# Design review: a nanobody against FeoA from Methanocalculus

The target is ferrous iron transport protein A (FeoA), a small protein linked to ferrous iron uptake in prokaryotes; the chain used here may be one domain of it. The binder is a nanobody, numbered sequentially along the chain shown. Structures and binding effects alike come from a prediction model: reasonable guesses, not measurements.

Target sequence: MASCPLSLLSAGTTGKITGVHAGEGLRRRLYALGLIPEATVTVVTRDRGSIIVSVCGCRYALSRGMAMKVIIAPEVAAR

Starting nanobody: EVQLVESGGGLVQAGGSLRLSCVASGITISGNILAWYRQPPGNERDWVATIVDDVTVYADSVKGRFTVSRDNAKNTLYLQMNSLEPEDTATYYCWDRDRRIWGQGTLVTVSS

Predicted starting complex, target first:
């Protein structure tokens, strides 16, 4: 199962967080949103400057730099 | 027409180094999310490294050995690969995430 930064995923992709490669301050903020290892996250939509994700039923906007720090193992999507 | 073209692949002995280039034409890559992927023989394409602006992130398997960089003046993405291992054998692809464009790939073979 390949992993990659959240910032690379297409809208509609769901995956599990395998790690958060951020410094203590940013990691704490991401964790407070529920973006923690083993959590399931879905990319809802994206534009050039930000990525909207859904975690635990809530949506959050992440900058692309923040999304680069969240590493995801994408689940196999039904086609 | 917009395209990405990789080069620099080849045969190298374990412990050696290679520098891959990915030249973009028809678009400017500065400010885009750019990535290197690799596809080992008989396997799926795996993420290797990503760069946007000055932020870089690496897969655990290559961290400390590979360095991604870009030269905006030459519109080129680079991957410096050091301390190569047979497990690094793959076709390497560059990807512009924002434009959704893949390169054609360059083969890297690492022999023992």
């Amino acid at each position: 199962m390949a992993s990659c930064p959240l910032s690379l995923l297409s809208a509609g992709t769901t995956g599990k967080i395998t790690g958060v490669h951020a410094g203590e301050g940013l990691r704490r903020r991401l964790y407070a949103l529920g973006l923690i290892p083993e959590a399931t996250v879905t990319v809802v939509t994206r534009d050039r400057g930000s990525i909207i994700v859904s975690v635990c039923g809530c949506r959050y906007a992440l900058s692309r730099g923040m999304a680069m720090k969240v590493i995801i193992a994408p689940e196999v999507a039904a086609r | 027409e917009v395209q990405l073209v990789e080069s620099g692949g080849g045969l190298v002995q374990a412990g050696g180094s290679l520098r891959l280039s990915c030249v973009a034409s028809g678009i400017t890559i500065s400010g885009n999310i750019l990535a290197w992927y690799r596809q080992p023989p008989g396997n799926e394409r795996d993420w290797v490294a990503t760069i946007v602006d000055d932020v870089t992130v690496y897969a655990d398997s290559v961290k400390g050995r590979f360095t991604v960089s870009r030269d905006n003046a030459k519109n080129t993405l680079y991957l410096q690969m050091n301390s190569l291992e047979p497990e690094d054998t793959a076709t390497y692809y560059c990807w512009d995430r924002d434009r959704r464009i893949w390169g054609q790939g360059t083969l890297v073979t690492v022999s023992s």

The site on the target combines two characters. One is greasy: Leu8 and Met68, with Pro5 close by. The other is strongly basic: Arg46, Arg48 and Arg64. In the starting model, the binder's Ala35, Tyr37, Trp47, Thr50 and Trp95 lie against target Leu8, while Val52, Val55 and Val57 cover target Met68. Binder Asp53 and Asp98 form salt bridges with the arginines, and binder Arg97 reaches the backbone of target Leu8 and Leu9. Each design below is compared with the parent, the best version so far.

## Design 1: S30G and A35P

Both mutations are in CDR1. Ser30 has no steady contact with the target, whereas Ala35 sits against target Leu8. Once S30G and A35P are made, the interaction with the target is predicted to be severely undermined. The model no longer settles on a clear binding arrangement, so no new contacts can be read. Proline is rigid and may disturb the loop's shape, though the pair is not separated here. The parent stays as it was.

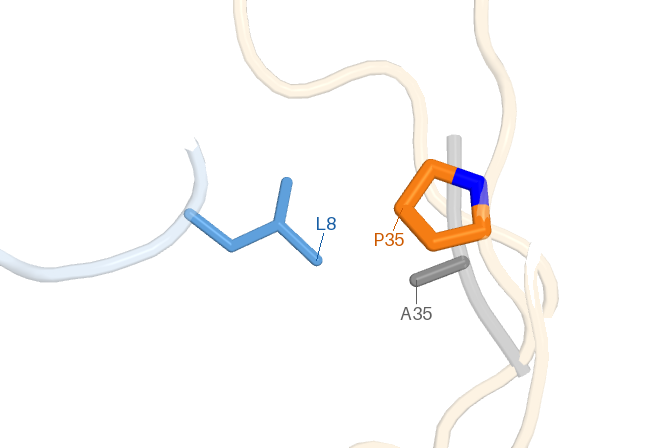
Close-up of A35P beside target Leu8, with the old side chain in gray, the new one in orange and the target's residues in blue. Dashes in these pictures mark polar contacts in a single prediction; the text follows the consensus of the predictions, so the two can differ.

## Design 2: A35E and V52Y

Ala35 again starts against target Leu8. Val52, in CDR2, covers target Arg64 and Met68. With A35E and V52Y introduced, the predicted affinity of the binder for the target falls sharply. No trustworthy placement emerges for either new side chain. Glutamate puts a charge where a small apolar residue met a leucine, which probably hurts; the share due to tyrosine is unknown. The parent is kept.

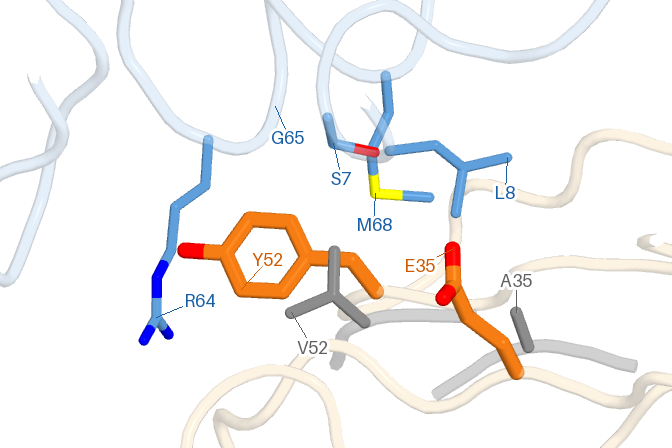
Close-up of A35E and V52Y, with target Ser7, Leu8, Arg64, Gly65 and Met68.

## Design 3: G31S and V52L

Gly31, in CDR1, makes a backbone hydrogen bond to target Arg64. Val52 covers target Arg64 and Met68. The binder is changed by G31S and V52L. What follows for binding is a predicted enhancement. Leu52 stays on the same two target residues, while Ser31 has only light contact with target Arg48 and Arg64. The salt bridge from binder Asp53 to target Arg64 disappears. Leucine's larger apolar side chain may suit Met68 better, but the contacts do not plainly explain the gain. This design becomes the parent.

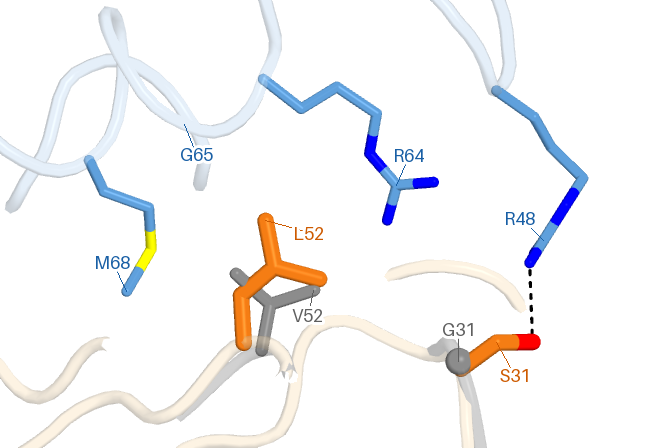
Close-up of G31S and V52L, with target Arg48, Arg64, Gly65 and Met68.

## Design 4: N32D and V55I

Asn32, in CDR1, hydrogen-bonds to target Arg48. Val55, in CDR2, lies on target Met68 and Lys69. So here's the deal with the N32D and V55I variant: it is predicted to bind the target better. Asp32 now forms a salt bridge with Arg48, and Ile55 extends its contact to target Gly65. A negative charge facing an arginine and a slightly larger apolar side chain both look favorable, although they arrive together. Both mutations carry forward in the new parent.

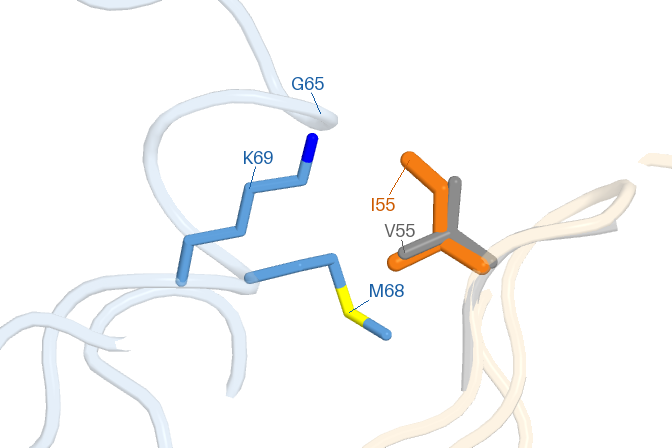
Close-up of V55I, with target Gly65, Met68 and Lys69.

## Design 5: S31R and I33S

Both mutations are in CDR1. In the parent, the side chain of Ser31 hydrogen-bonds to target Arg48 and its backbone to target Arg64. Ile33 rests on Arg64. What S31R and I33S do to predicted binding is weaken it greatly. Arg31 only grazes Arg64, and Ser33 lightly meets target Leu8. Binder Ala35 and Thr50 also lose Leu8, and Ile55 loses Gly65. The likely problem is a positive charge brought near arginines, together with the loss of an apolar side chain. The parent is unchanged.

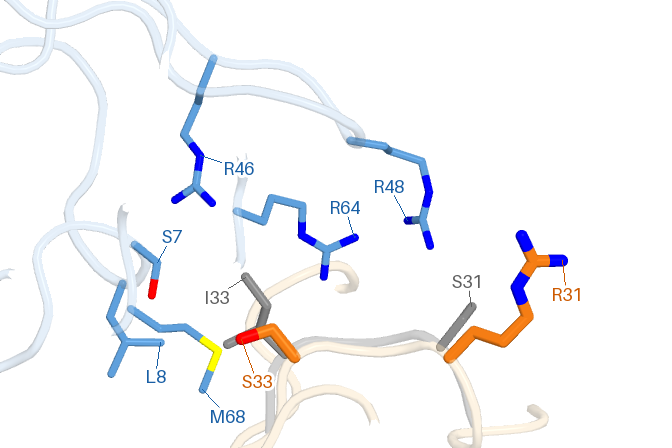
Close-up of S31R and I33S, with target Ser7, Leu8, Arg46, Arg48, Arg64 and Met68.

## Design 6: W95L, R99A and R100E

All three mutations are in CDR3. Trp95 lies against target Leu8, while Arg99 and Arg100 have no steady contact with the target. Basically, W95L, R99A and R100E push predicted binding upward. Leu95 touches Leu8 only lightly, Ala99 brushes target Arg48, and Glu100 comes near target Ser10 and Arg46. Elsewhere, binder Ile33 gains Ser7, Tyr37 gains Ala78 and Trp47 gains Ser3, while Ile55 gives up Gly65. Removing two positive charges and adding a negative one probably suits this basic surface, though no single mutation can claim the gain. This design is the new parent.

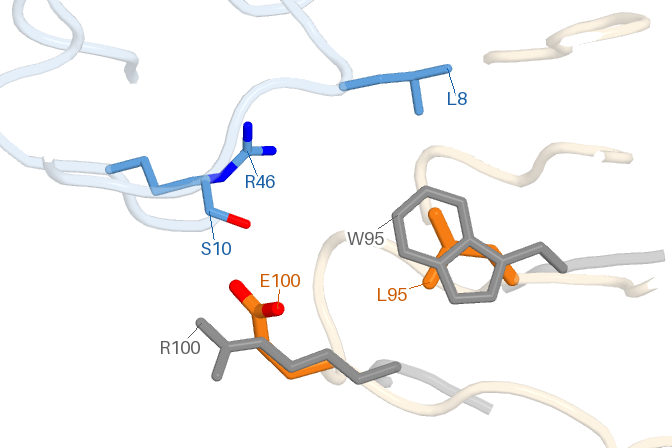
Close-up of W95L and R100E, with target Leu8, Ser10 and Arg46.

## Design 7: T50L, L52A and R97Y

Thr50 and Leu52 are in CDR2; the first meets target Leu8 and Met68, the second Arg64 and Met68. Arg97, in CDR3, hydrogen-bonds through its side chain to the backbone of Leu8 and also bonds to Ser10, despite lying close to the like-charged Arg46. Once T50L, L52A and R97Y are made, the interaction with the target is expected to be heavily undermined. The complex has no reliable modelled arrangement. Alanine offers less apolar surface than leucine, and tyrosine lacks arginine's charge, but the three effects cannot be separated. The parent stands.

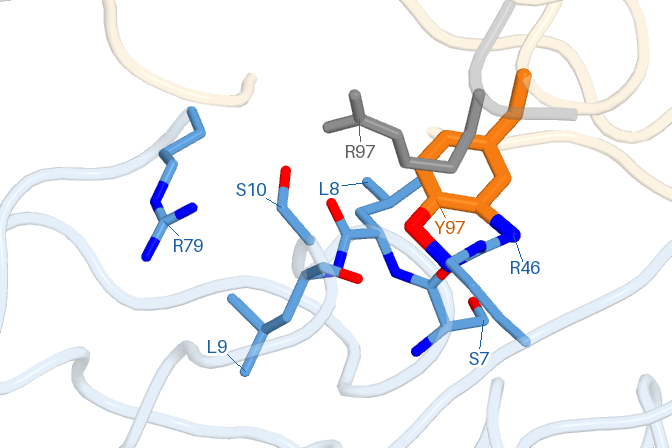
Close-up of R97Y, with target Ser7, Leu8, Leu9, Ser10, Arg46 and Arg79.

## Design 8: I33T and D98N

Ile33 covers target Ser7 and Arg64. Asp98, in CDR3, forms salt bridges with target Arg46 and Arg64 and lies against Arg48. With I33T and D98N introduced, the computed affinity of the binder for the target falls by a large margin. Thr33 makes only light contact with Ser7, Leu8 and Arg64; Asn98 does the same with Arg48 and Arg64. Asparagine is neutral and cannot replace the salt bridges, which is a likely part of the loss. The parent remains.

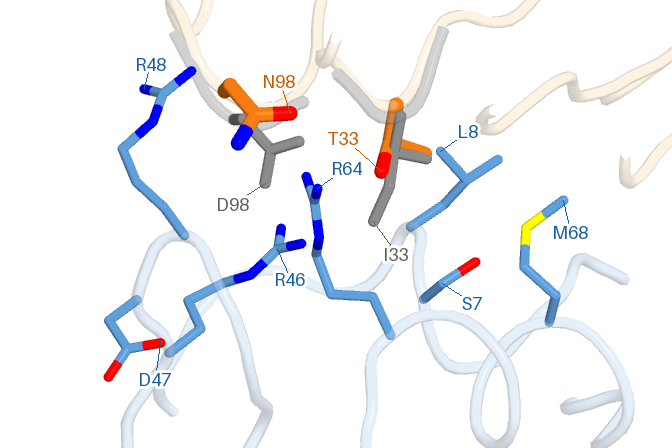
Close-up of I33T and D98N, with target Ser7, Leu8, Arg46, Asp47, Arg48, Arg64 and Met68.

## Design 9: I33D and D98R

The same two positions change again, starting from Ile33 over Ser7 and Arg64 and Asp98 among the three target arginines. The binder is changed by I33D and D98R. What follows for binding is a large predicted impairment. The model gives no dependable view of the new contacts. Reversing the charge at position 98 would set arginine against arginine, a plausible cause, though I33D may also contribute. The parent is retained.

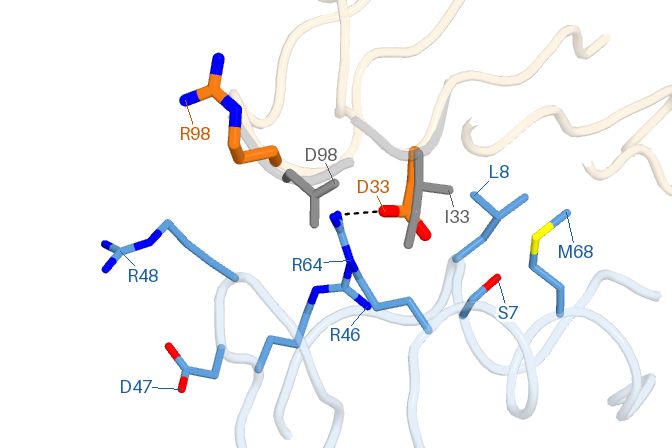
Close-up of I33D and D98R, with target Ser7, Leu8, Arg46, Asp47, Arg48, Arg64 and Met68.

## Design 10: I33V and A35D

Ile33 lies over target Ser7 and Arg64, and Ala35 against target Leu8. So here's the deal with the I33V and A35D variant: it is predicted to bind the target much worse. Neither new residue can be placed with confidence. Valine is only a little smaller than isoleucine, so the charge that aspartate brings beside Leu8 is the more obvious suspect, but the mutations are not tested apart. The parent does not change.

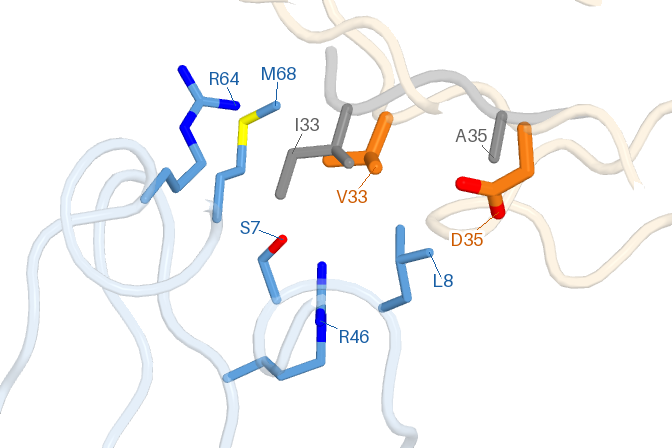
Close-up of I33V and A35D, with target Ser7, Leu8, Arg46, Arg64 and Met68.

## Design 11: S31G, I55V and L95W

Each mutation restores a starting residue. Ser31 bonds to target Arg64 through its backbone, Ile55 covers target Met68 and Lys69, and Leu95 lightly touches target Leu8. What S31G, I55V and L95W do to predicted binding is weaken it greatly. Gly31 and Val55 keep their contacts, and Trp95 lies more firmly on Leu8. However, binder Ile33 loses Ser7, Tyr37 loses Ala78 and Asp98 loses its salt bridge with Arg46. Tryptophan's bulk may disturb its neighbors, but this remains uncertain. The parent is kept.

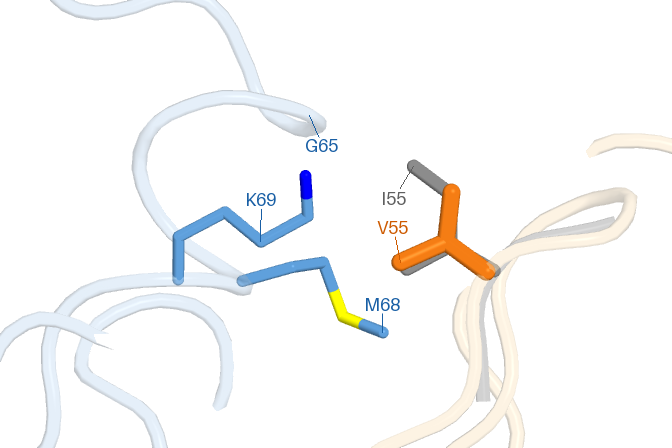
Close-up of I55V, with target Gly65, Met68 and Lys69.

## Design 12: L52F and D98I

Leu52 covers target Arg64 and Met68, while Asp98 forms its salt bridges with Arg46 and Arg64. Basically, L52F and D98I push predicted binding sharply downward. No firm binding arrangement results. Isoleucine has no charge to offer the arginines, which is probably costly; whether phenylalanine alone would be tolerated is not shown. The parent continues.

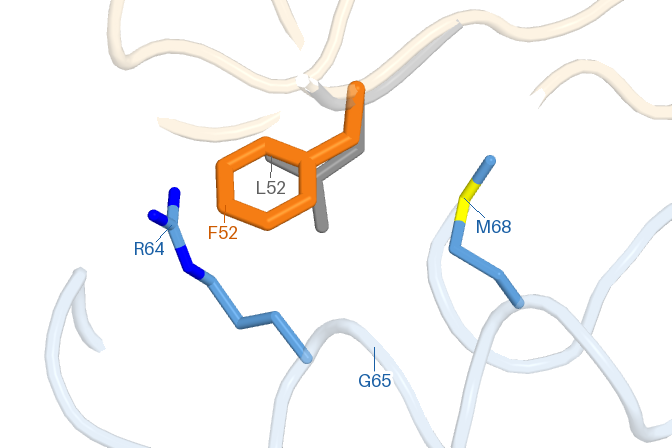
Close-up of L52F laid onto the earlier design's pose, with target Arg64, Gly65 and Met68.

## Design 13: L52Y and L95W

Leu52 again covers target Arg64 and Met68, and Leu95 lightly touches target Leu8. Once L52Y and L95W are made, the interaction with the target is predicted to be strongly undermined. Yet Tyr52 gains a hydrogen bond to Arg64 and also covers Gly65 and Met68, and Trp95 sits against Leu8. Binder Ile33 loses Ser7 and Tyr37 loses Ala78, while Arg97 exchanges the backbone of Leu8 for that of Ser7 and comes close to the like-charged Arg64. Two bulky aromatics may shift their neighbors, but the contacts do not settle the matter. The parent stays in place.

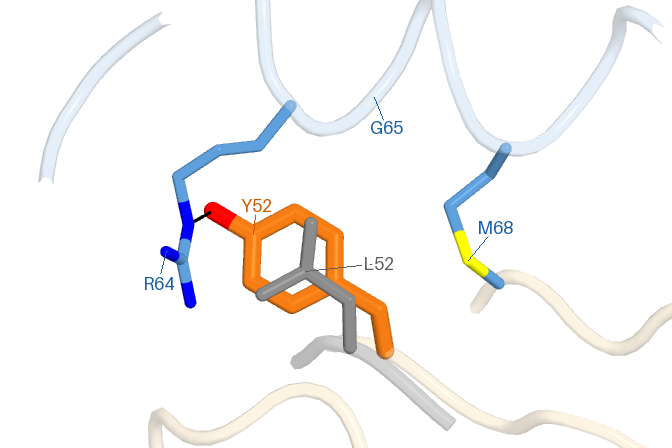
Close-up of L52Y, with target Arg64, Gly65 and Met68.

## Design 14: L52V and R97T

Leu52 starts over target Arg64 and Met68. Arg97 bonds to the backbone of target Leu8 and to Ser10, near Arg46. With L52V and R97T introduced, the predicted affinity of the binder for the target drops steeply. The new contacts cannot be read reliably. Threonine is much shorter than arginine and probably cannot make the same bonds; valine, the starting residue at 52, may add to the loss. The parent holds.

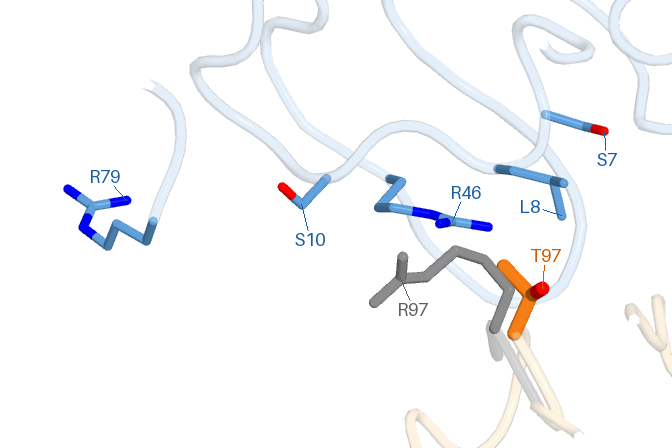
Close-up of R97T, with target Ser7, Leu8, Ser10, Arg46 and Arg79.

## Design 15: I33T, V57I and D98S

Ile33 covers target Ser7 and Arg64, Val57 in CDR2 lies on target Pro5 and Met68, and Asp98 holds Arg46 and Arg64. The binder is changed by I33T, V57I and D98S. What follows for binding is a predicted impairment, plain but not extreme. Thr33 and Ser98 make only light contacts, and Ile57 keeps Met68 but not Pro5. Binder Arg97 also moves away from the like-charged Arg46. Serine, being neutral, cannot restore the lost salt bridges, the likeliest reason for the decline. The parent is still preferred.

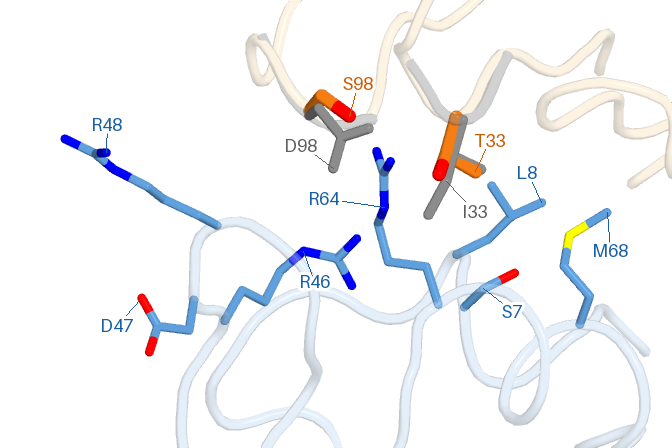
Close-up of I33T and D98S, with target Ser7, Leu8, Arg46, Asp47, Arg48, Arg64 and Met68.

## Design 16: I33L and D98W

Ile33 and Asp98 begin with the same contacts as in the parent above. So here's the deal with the I33L and D98W variant: it is predicted to bind the target far worse. Leu33 covers Ser7, Leu8 and Met68, and Trp98 lies against Arg48. But the salt bridges of Asp98 are gone, as are the backbone bond from binder Ser31 to Arg64, Tyr37's contact with Ala78 and Trp102's bond to the backbone of Arg79. Added apolar contact apparently does not compensate for the missing negative charge. The parent is unchanged.

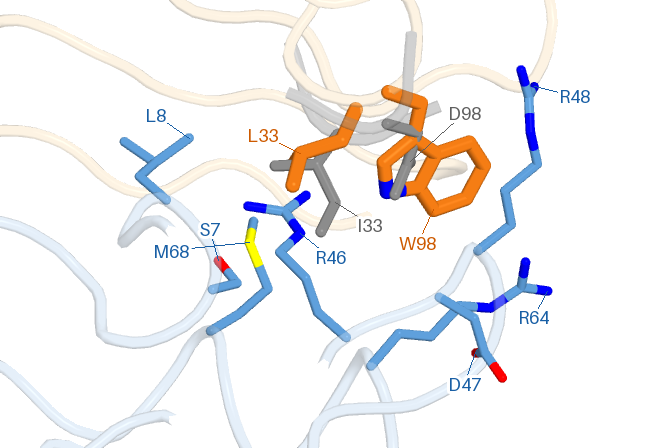
Close-up of I33L and D98W, with target Ser7, Leu8, Arg46, Asp47, Arg48, Arg64 and Met68.

## The overall best

The best design is the one reached with W95L, R99A and R100E, which also carries G31S, V52L, N32D and V55I. It is predicted to bind far better than the starting nanobody, with a confidently modelled interface.

Final nanobody: EVQLVESGGGLVQAGGSLRLSCVASGITISSDILAWYRQPPGNERDWVATILDDITVYADSVKGRFTVSRDNAKNTLYLQMNSLEPEDTATYYCLDRDAEIWGQGTLVTVSS

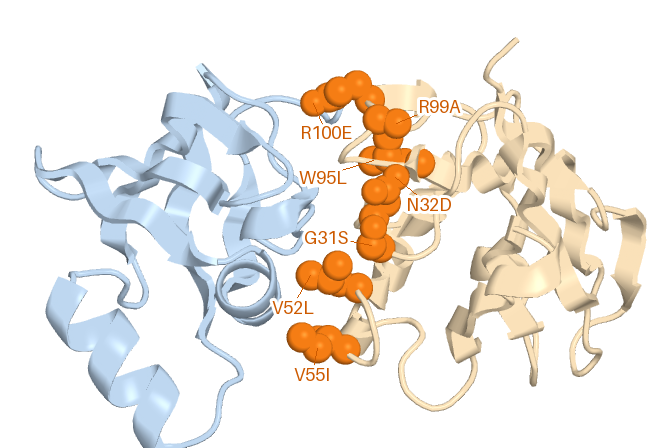
The whole final complex, with the target in pale blue, the binder in pale orange and the side chains that differ from the start shown as orange spheres.

## What this target wants from a binder

The predictions favor negative charge facing the target's arginines. Asp98 is the clearest case: asparagine, serine, isoleucine, tryptophan and arginine all accompany losses there, though always beside another mutation. Asp32 fits the same pattern, and Glu100 may help. Arg97 is the exception, a positive residue that seems to earn its place by bonding to Leu8 and Ser10; tyrosine and threonine both appear in losing combinations.

Around Leu8 and Met68, the predictions favor fitted apolar side chains. Position 35 seems to need something small and uncharged like alanine, since proline, glutamate and aspartate all coincide with large losses. Isoleucine is the safest choice at 33, where even valine and leucine come with declines, though never alone. Leucine at 52 and isoleucine at 55 belong to the best design, and leucine at 95 looks safer than tryptophan.

What to avoid, then, is added positive charge near the arginines, charge beside Leu8, and bulk chosen merely to gain contact: several losing designs touch the target more at the mutated position. Because most mutations arrive in company, testing them singly is the natural next step.